The binder covers a patch of an endonuclease made largely of loops, rich in proline and other nonpolar residues, with strands and a short stretch of helix alongside. It is a helical minibinder of 94 residues. All structures and binding effects described here are computed, and none is measured.

Target sequence: MPADNRLNPGKGRAFQKLAAEILSRHFDVEFRLDYPIPIGNPPKEHRFDLVSIDSRYMGECKSYSWTEGGNIPSAKMGFVNEAVFYLSFLPPEIVRFVVMRKDTHPRRRESLADYYYRTYHHLLNGVLILEVDMGSGKLREIGRDVG

Starting binder: MSESEKRRRELYDRIARILSKFGAGDSGEYWRVVAEALTDKELYRKNKDLIEKIGDAALHIYIKKHNGNEDYEKDLEELVKLLEELLRAKKKER

At the start, the binder's fourth helix supplies most of the contacts. Its D56 forms a salt bridge with target R32, its L59 and I63 meet nonpolar side chains, and its N67 hydrogen-bonds to the target's backbone. Each candidate is made from the running best, initially this design, and compared with it. Replacements always refer to the binder.

## Candidate 1: H60I, N67Y, G68E

If H60I, N67Y and G68E were made, would binding to the target suffer?

Prediction: Yes, badly.

Binder H60 rests against target P38, N67 hydrogen-bonds to the backbone of target G40 and F89, and the backbone of G68 bonds to target N41. The variant cannot be placed reliably, so its contacts are unknown. Tyrosine may be too long to reproduce asparagine's bonds, and glutamate may strain a loop that suits glycine.

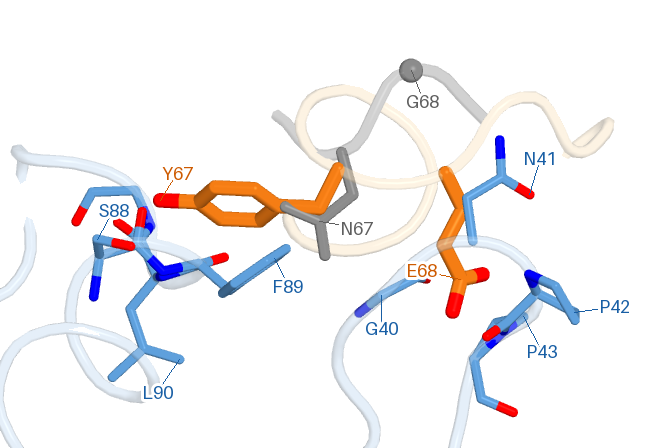
N67Y and G68E, laid onto the earlier pose near target G40, N41 and F89, with old side chains gray, new ones orange and target residues blue. These views use one predicted model apiece and draw its polar contacts as dashes; the description keeps to bonds found in a majority of the models.

## Candidate 2: K64L, H66F, N67S

Which better describes the K64L, H66F, N67S variant: a stronger binder than the running best, or a weaker one?

Prediction: A weaker one.

Binder L64 only grazes target P43, where lysine made fuller contact, and F66 meets target F89 instead of P91. S67 turns to target N41, giving up the bonds to G40 and F89, perhaps because serine is too short. Binder H60, I63 and G68 also lose contacts, apparently outweighing small gains elsewhere.

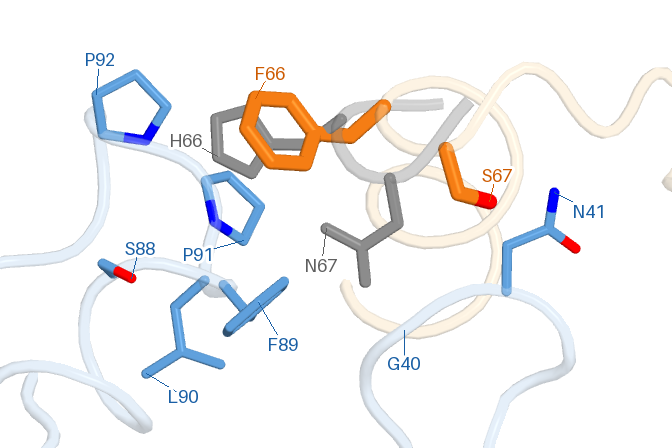
N67S and H66F beside target G40, N41, F89 and P91.

## Candidate 3: L38Y, I63V, K64D

Can you tell me whether combining L38Y, I63V and K64D improves or worsens binding?

Prediction: Worsens it greatly.

On the binder's second helix, Y38 keeps leucine's contact with target D54 and adds a hydrogen bond to the backbone of target I53. However, the smaller V63 loses target L90, D64 scarcely reaches target P43, and the binder shifts on the surface. A new hydrogen bond seems a poor trade for the original fit.

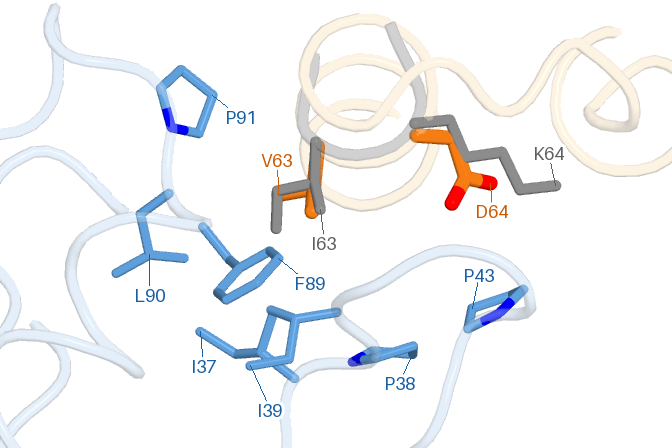
I63V and K64D near target I39, P43, L90 and P91.

## Candidate 4: L59V, I63L, N67Y

Does the L59V, I63L, N67Y variant hold on to the target more tightly?

Prediction: Seemingly not; its grip loosens.

Binder V59 keeps target S55 but loses I37 and M58, while L63 keeps target P91 but loses I39 and L90. Y67 still bonds to the backbone of target F89, though no longer to G40, and the binder's following loop loses contacts with target N41. Even replacements that stay nonpolar can thin the packing when their shapes differ.

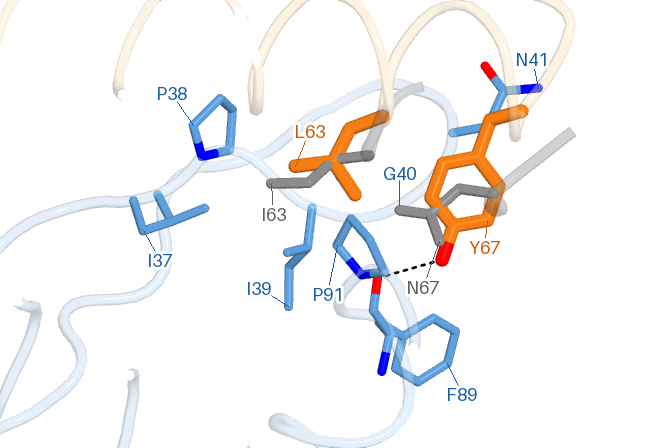
N67Y and I63L among target I39, G40, N41, F89 and P91.

## Candidate 5: E52R, D56T, N67Y

Would binding suffer if E52R, D56T and N67Y were made?

Prediction: Yes, severely.

No dependable placement emerges. Binder E52 only skims target I53, but D56 pairs with target R32 and hydrogen-bonds to target Y35. Removing two negative charges and adding a positive one near that arginine could be unfavorable, although the change at N67 may also contribute.

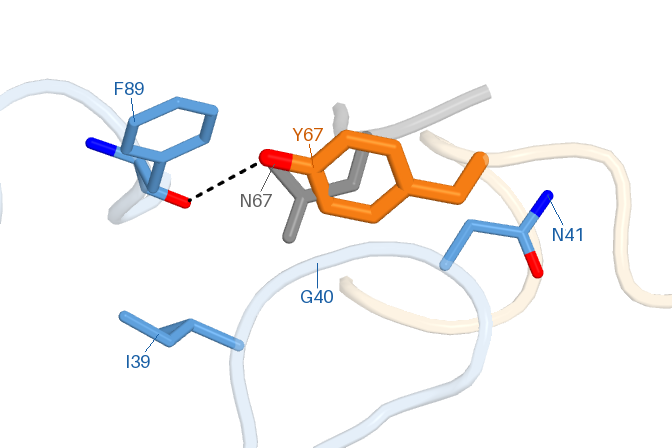
N67Y with target I39, G40, N41 and F89.

## Candidate 6: I63V

Is the I63V variant a stronger binder than the running best, or a weaker one?

Prediction: Neither; it binds about equivalently.

Valine, one carbon smaller, keeps target I39 and P91 but loses L90, whose backbone gains a hydrogen bond from binder H66. This trimming is tolerated alone, so the large loss in candidate 3 probably involves its other replacements. The running best keeps I63.

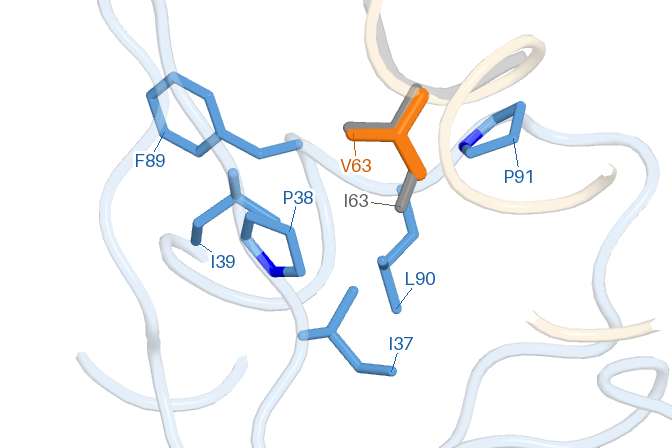
I63V facing target I39, L90 and P91.

## Candidate 7: R32M

Can you tell whether R32M improves or worsens binding?

Prediction: Neither; it looks neutral.

This R32 is the binder's own, on its second helix, and neither it nor methionine touches the target steadily. Binder L38 gains contact with target I53, and H66 bonds to the backbone of target L90, without evident benefit. The starting design remains the running best.

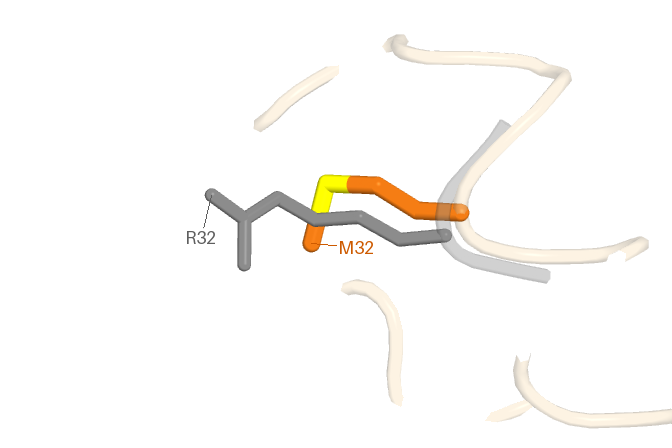
R32M, with no target residue close enough to be drawn.

## Candidate 8: L59K, Y62H, N67Q

Do L59K, Y62H and N67Q together give a tighter hold on the target?

Prediction: Seemingly not; the grip loosens drastically.

The variant finds no trustworthy position. Lysine brings a charge to where binder L59 meets target I37, S55 and M58. Histidine offers target P91 a smaller ring than Y62 does, and glutamine extends the amide of N67 by one carbon. Any of these could disturb the fit.

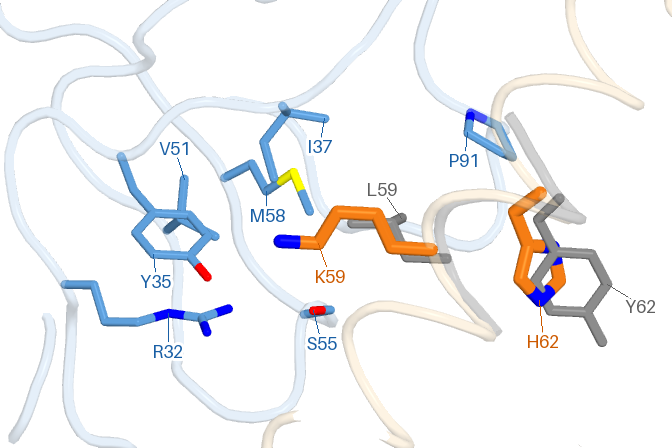
L59K and Y62H, laid onto the earlier pose near target I37, S55, M58 and P91.

## Candidate 9: A37L, G55N, H66Y

If A37L, G55N and H66Y were made, would binding suffer?

Prediction: No, it would actually improve.

Binder G55 hardly reaches target S55, whereas N55 hydrogen-bonds to it and to the backbone of target I53. Binder H66 touches only target P91, while Y66 spreads across F89, L90, P91 and P92. Aromatic rings often sit well against prolines. Position 37 makes no steady contact either way. The credit cannot be divided, and all three replacements enter the running best.

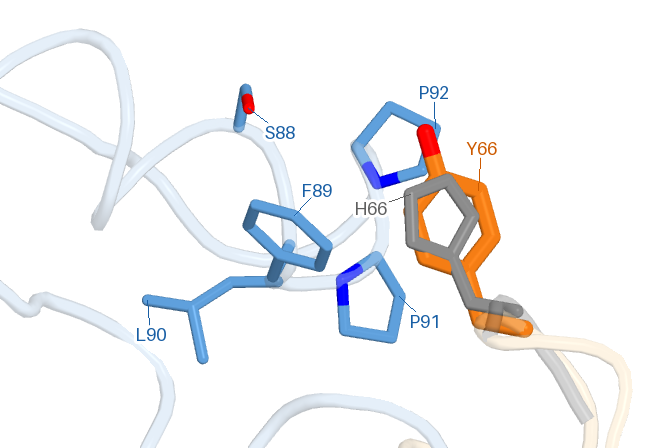
H66Y against target F89, L90, P91 and P92.

## Candidate 10: D56P, Y66N, N67Y

Which describes the D56P, Y66N, N67Y variant: a stronger binder or a weaker one?

Prediction: A much weaker one.

Its placement is too uncertain to read contacts from. Proline tends to disrupt a helix and cannot replace the salt bridge from binder D56 to target R32. Asparagine at 66 lacks the broad ring that covers target F89 through P92, and the backbone-bonding N67 is removed as well.

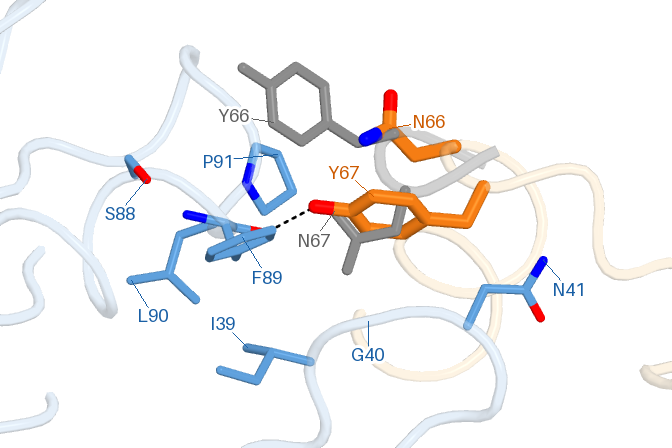
N67Y and Y66N near target G40, F89, L90 and P91.

## Candidate 11: L59D

Can you tell me whether L59D improves or worsens binding?

Prediction: Worsens it sharply.

In the running best, binder L59 lies against target S55 and M58. This replacement alone leaves the binder without a reliable placement. Aspartate probably pays heavily for shedding water beside methionine, while also removing leucine's nonpolar surface. The earlier valine and lysine variants fit a preference for leucine, though both carry other replacements.

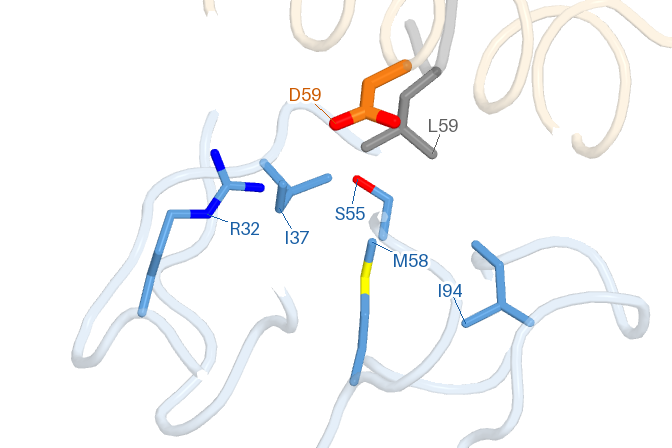
L59D, laid onto the earlier pose near target I37, S55 and M58.

## Candidate 12: L38R, K64R, Y66R

Does the L38R, K64R, Y66R variant hold on more tightly?

Prediction: Seemingly not; its hold weakens.

Binder R38 touches target D54 without forming a salt bridge, and loses I53. R64 preserves the contact with target P43, but R66 covers only target P91 and P92, leaving F89 and L90. Binder N55 loses its hydrogen bonds, and L59 loses target S55. Arginine seems a poor substitute for the nonpolar surfaces removed.

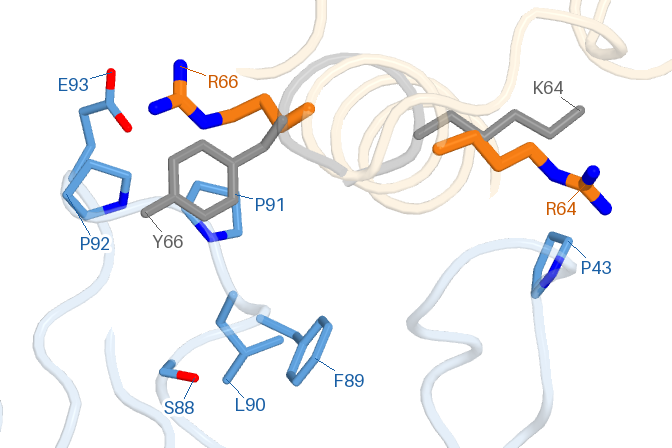
Y66R and K64R near target P43, F89, P91 and P92.

## Candidate 13: L38M

Would binding to the target suffer with L38M?

Prediction: No, it would get stronger.

Methionine touches target I53 and D54, just as leucine does, and binder E52 gains a salt bridge with target R32. The flexible, unbranched side chain may let the helices settle more comfortably, although the contacts do not establish this. M38 joins the running best.

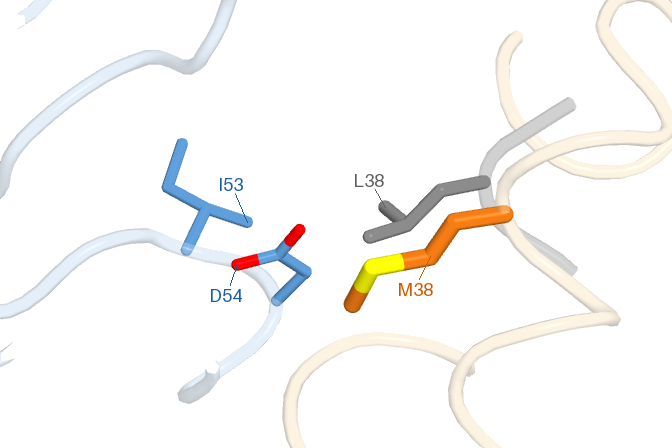
L38M beside target I53 and D54.

## Candidate 14: R32M, D49E, N69F

Is the R32M, D49E, N69F variant better described as a stronger binder or a weaker one?

Prediction: A weaker one.

Binder positions 32 and 49 make no steady target contact before or after. In the loop, F69 lies along target N41, P42 and P43 but gives up asparagine's hydrogen bond to N41. Binder I63 also loses target L90, and N67 loses its bond to target G40. Those losses may matter, but no single replacement can be blamed.

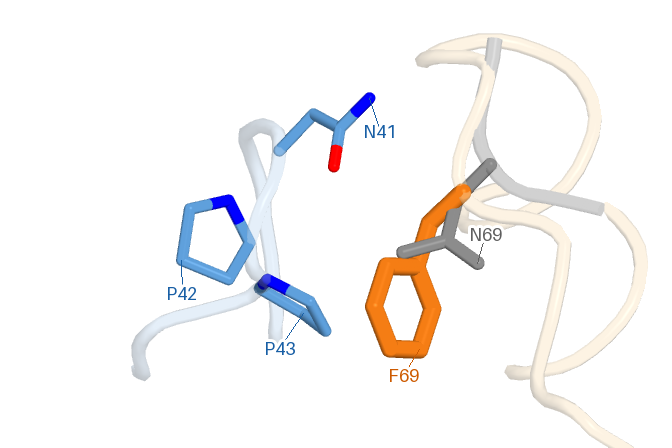
N69F alongside target N41, P42 and P43.

## Candidate 15: V34G, T39A, K74P

Can you tell whether V34G, T39A and K74P together improve or worsen binding?

Prediction: They improve it.

None of these positions, on the binder's second and fifth helices, touches the target steadily, so the effect is presumably indirect. Binder W31 gains a hydrogen bond to target S55 and contact with R56, and binder R32 forms a salt bridge with target E93. Meanwhile binder E52 loses its contacts with target R32 and I53, and N55 loses its bond to I53. Smaller side chains may let the second helix reseat. All three replacements are carried forward.

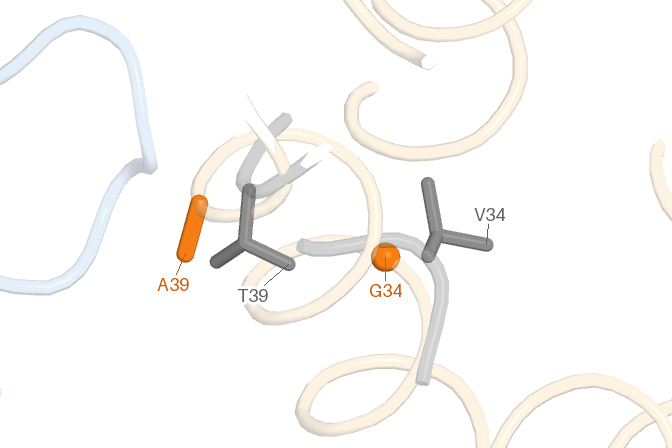
V34G and T39A, with no target residue close enough to be drawn.

## Candidate 16: N69F

Does the N69F variant grip the target more tightly?

Prediction: Seemingly not; its grip stays similar.

Phenylalanine adds target P42 to the contacts with N41 and P43 but loses the hydrogen bond to N41, apparently an even trade. Binder N55 also gains contact with target D54. The result suggests that N69F alone does not explain candidate 14, though the surrounding design now differs. N69 stays.

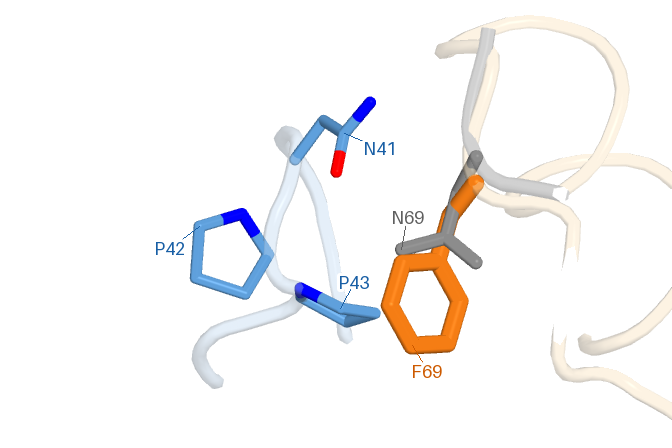
N69F next to target N41, P42 and P43.

## What the predictions favor

The best design overall is candidate 15, which carries V34G, A37L, L38M, T39A, G55N, H66Y and K74P. It is predicted to bind far better than the start, with a confidently modelled interface.

Final binder: MSESEKRRRELYDRIARILSKFGAGDSGEYWRVGAELMADKELYRKNKDLIEKINDAALHIYIKKYNGNEDYEPDLEELVKLLEELLRAKKKER

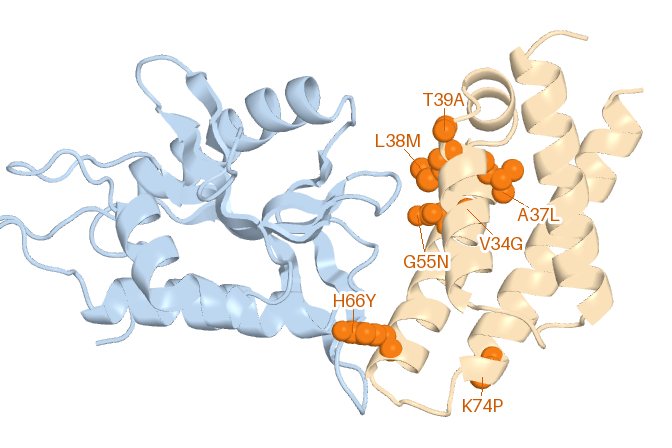
The whole final complex, with the target pale blue, the binder pale orange and side chains that differ from the start as orange spheres.

The predictions favor a nonpolar center on the binder's fourth helix: leucine at 59 against target M58, and isoleucine at 63 against target I39, L90 and P91, with valine tolerated at 63. Tyrosines at 62 and 66 cover target P91 and its neighbors, while H60 and K64 rest on target P38 and P43.

Around that center they favor compact polar residues: binder N55 bonding to target S55, N67 to the backbone of target G40 and F89, and G68 and N69 to target N41, though phenylalanine also serves at 69. On the second helix they favor methionine at 38 against target I53 and D54, with W31 reaching target S55 and R56 and binder R32 pairing with target E93.

The clearest thing to avoid is aspartate at 59, and probably any charge there. Replacing N67, shortening K64 or putting arginine or asparagine at 66 also accompanies weaker predicted binding, but always alongside other replacements, so those cautions are less certain.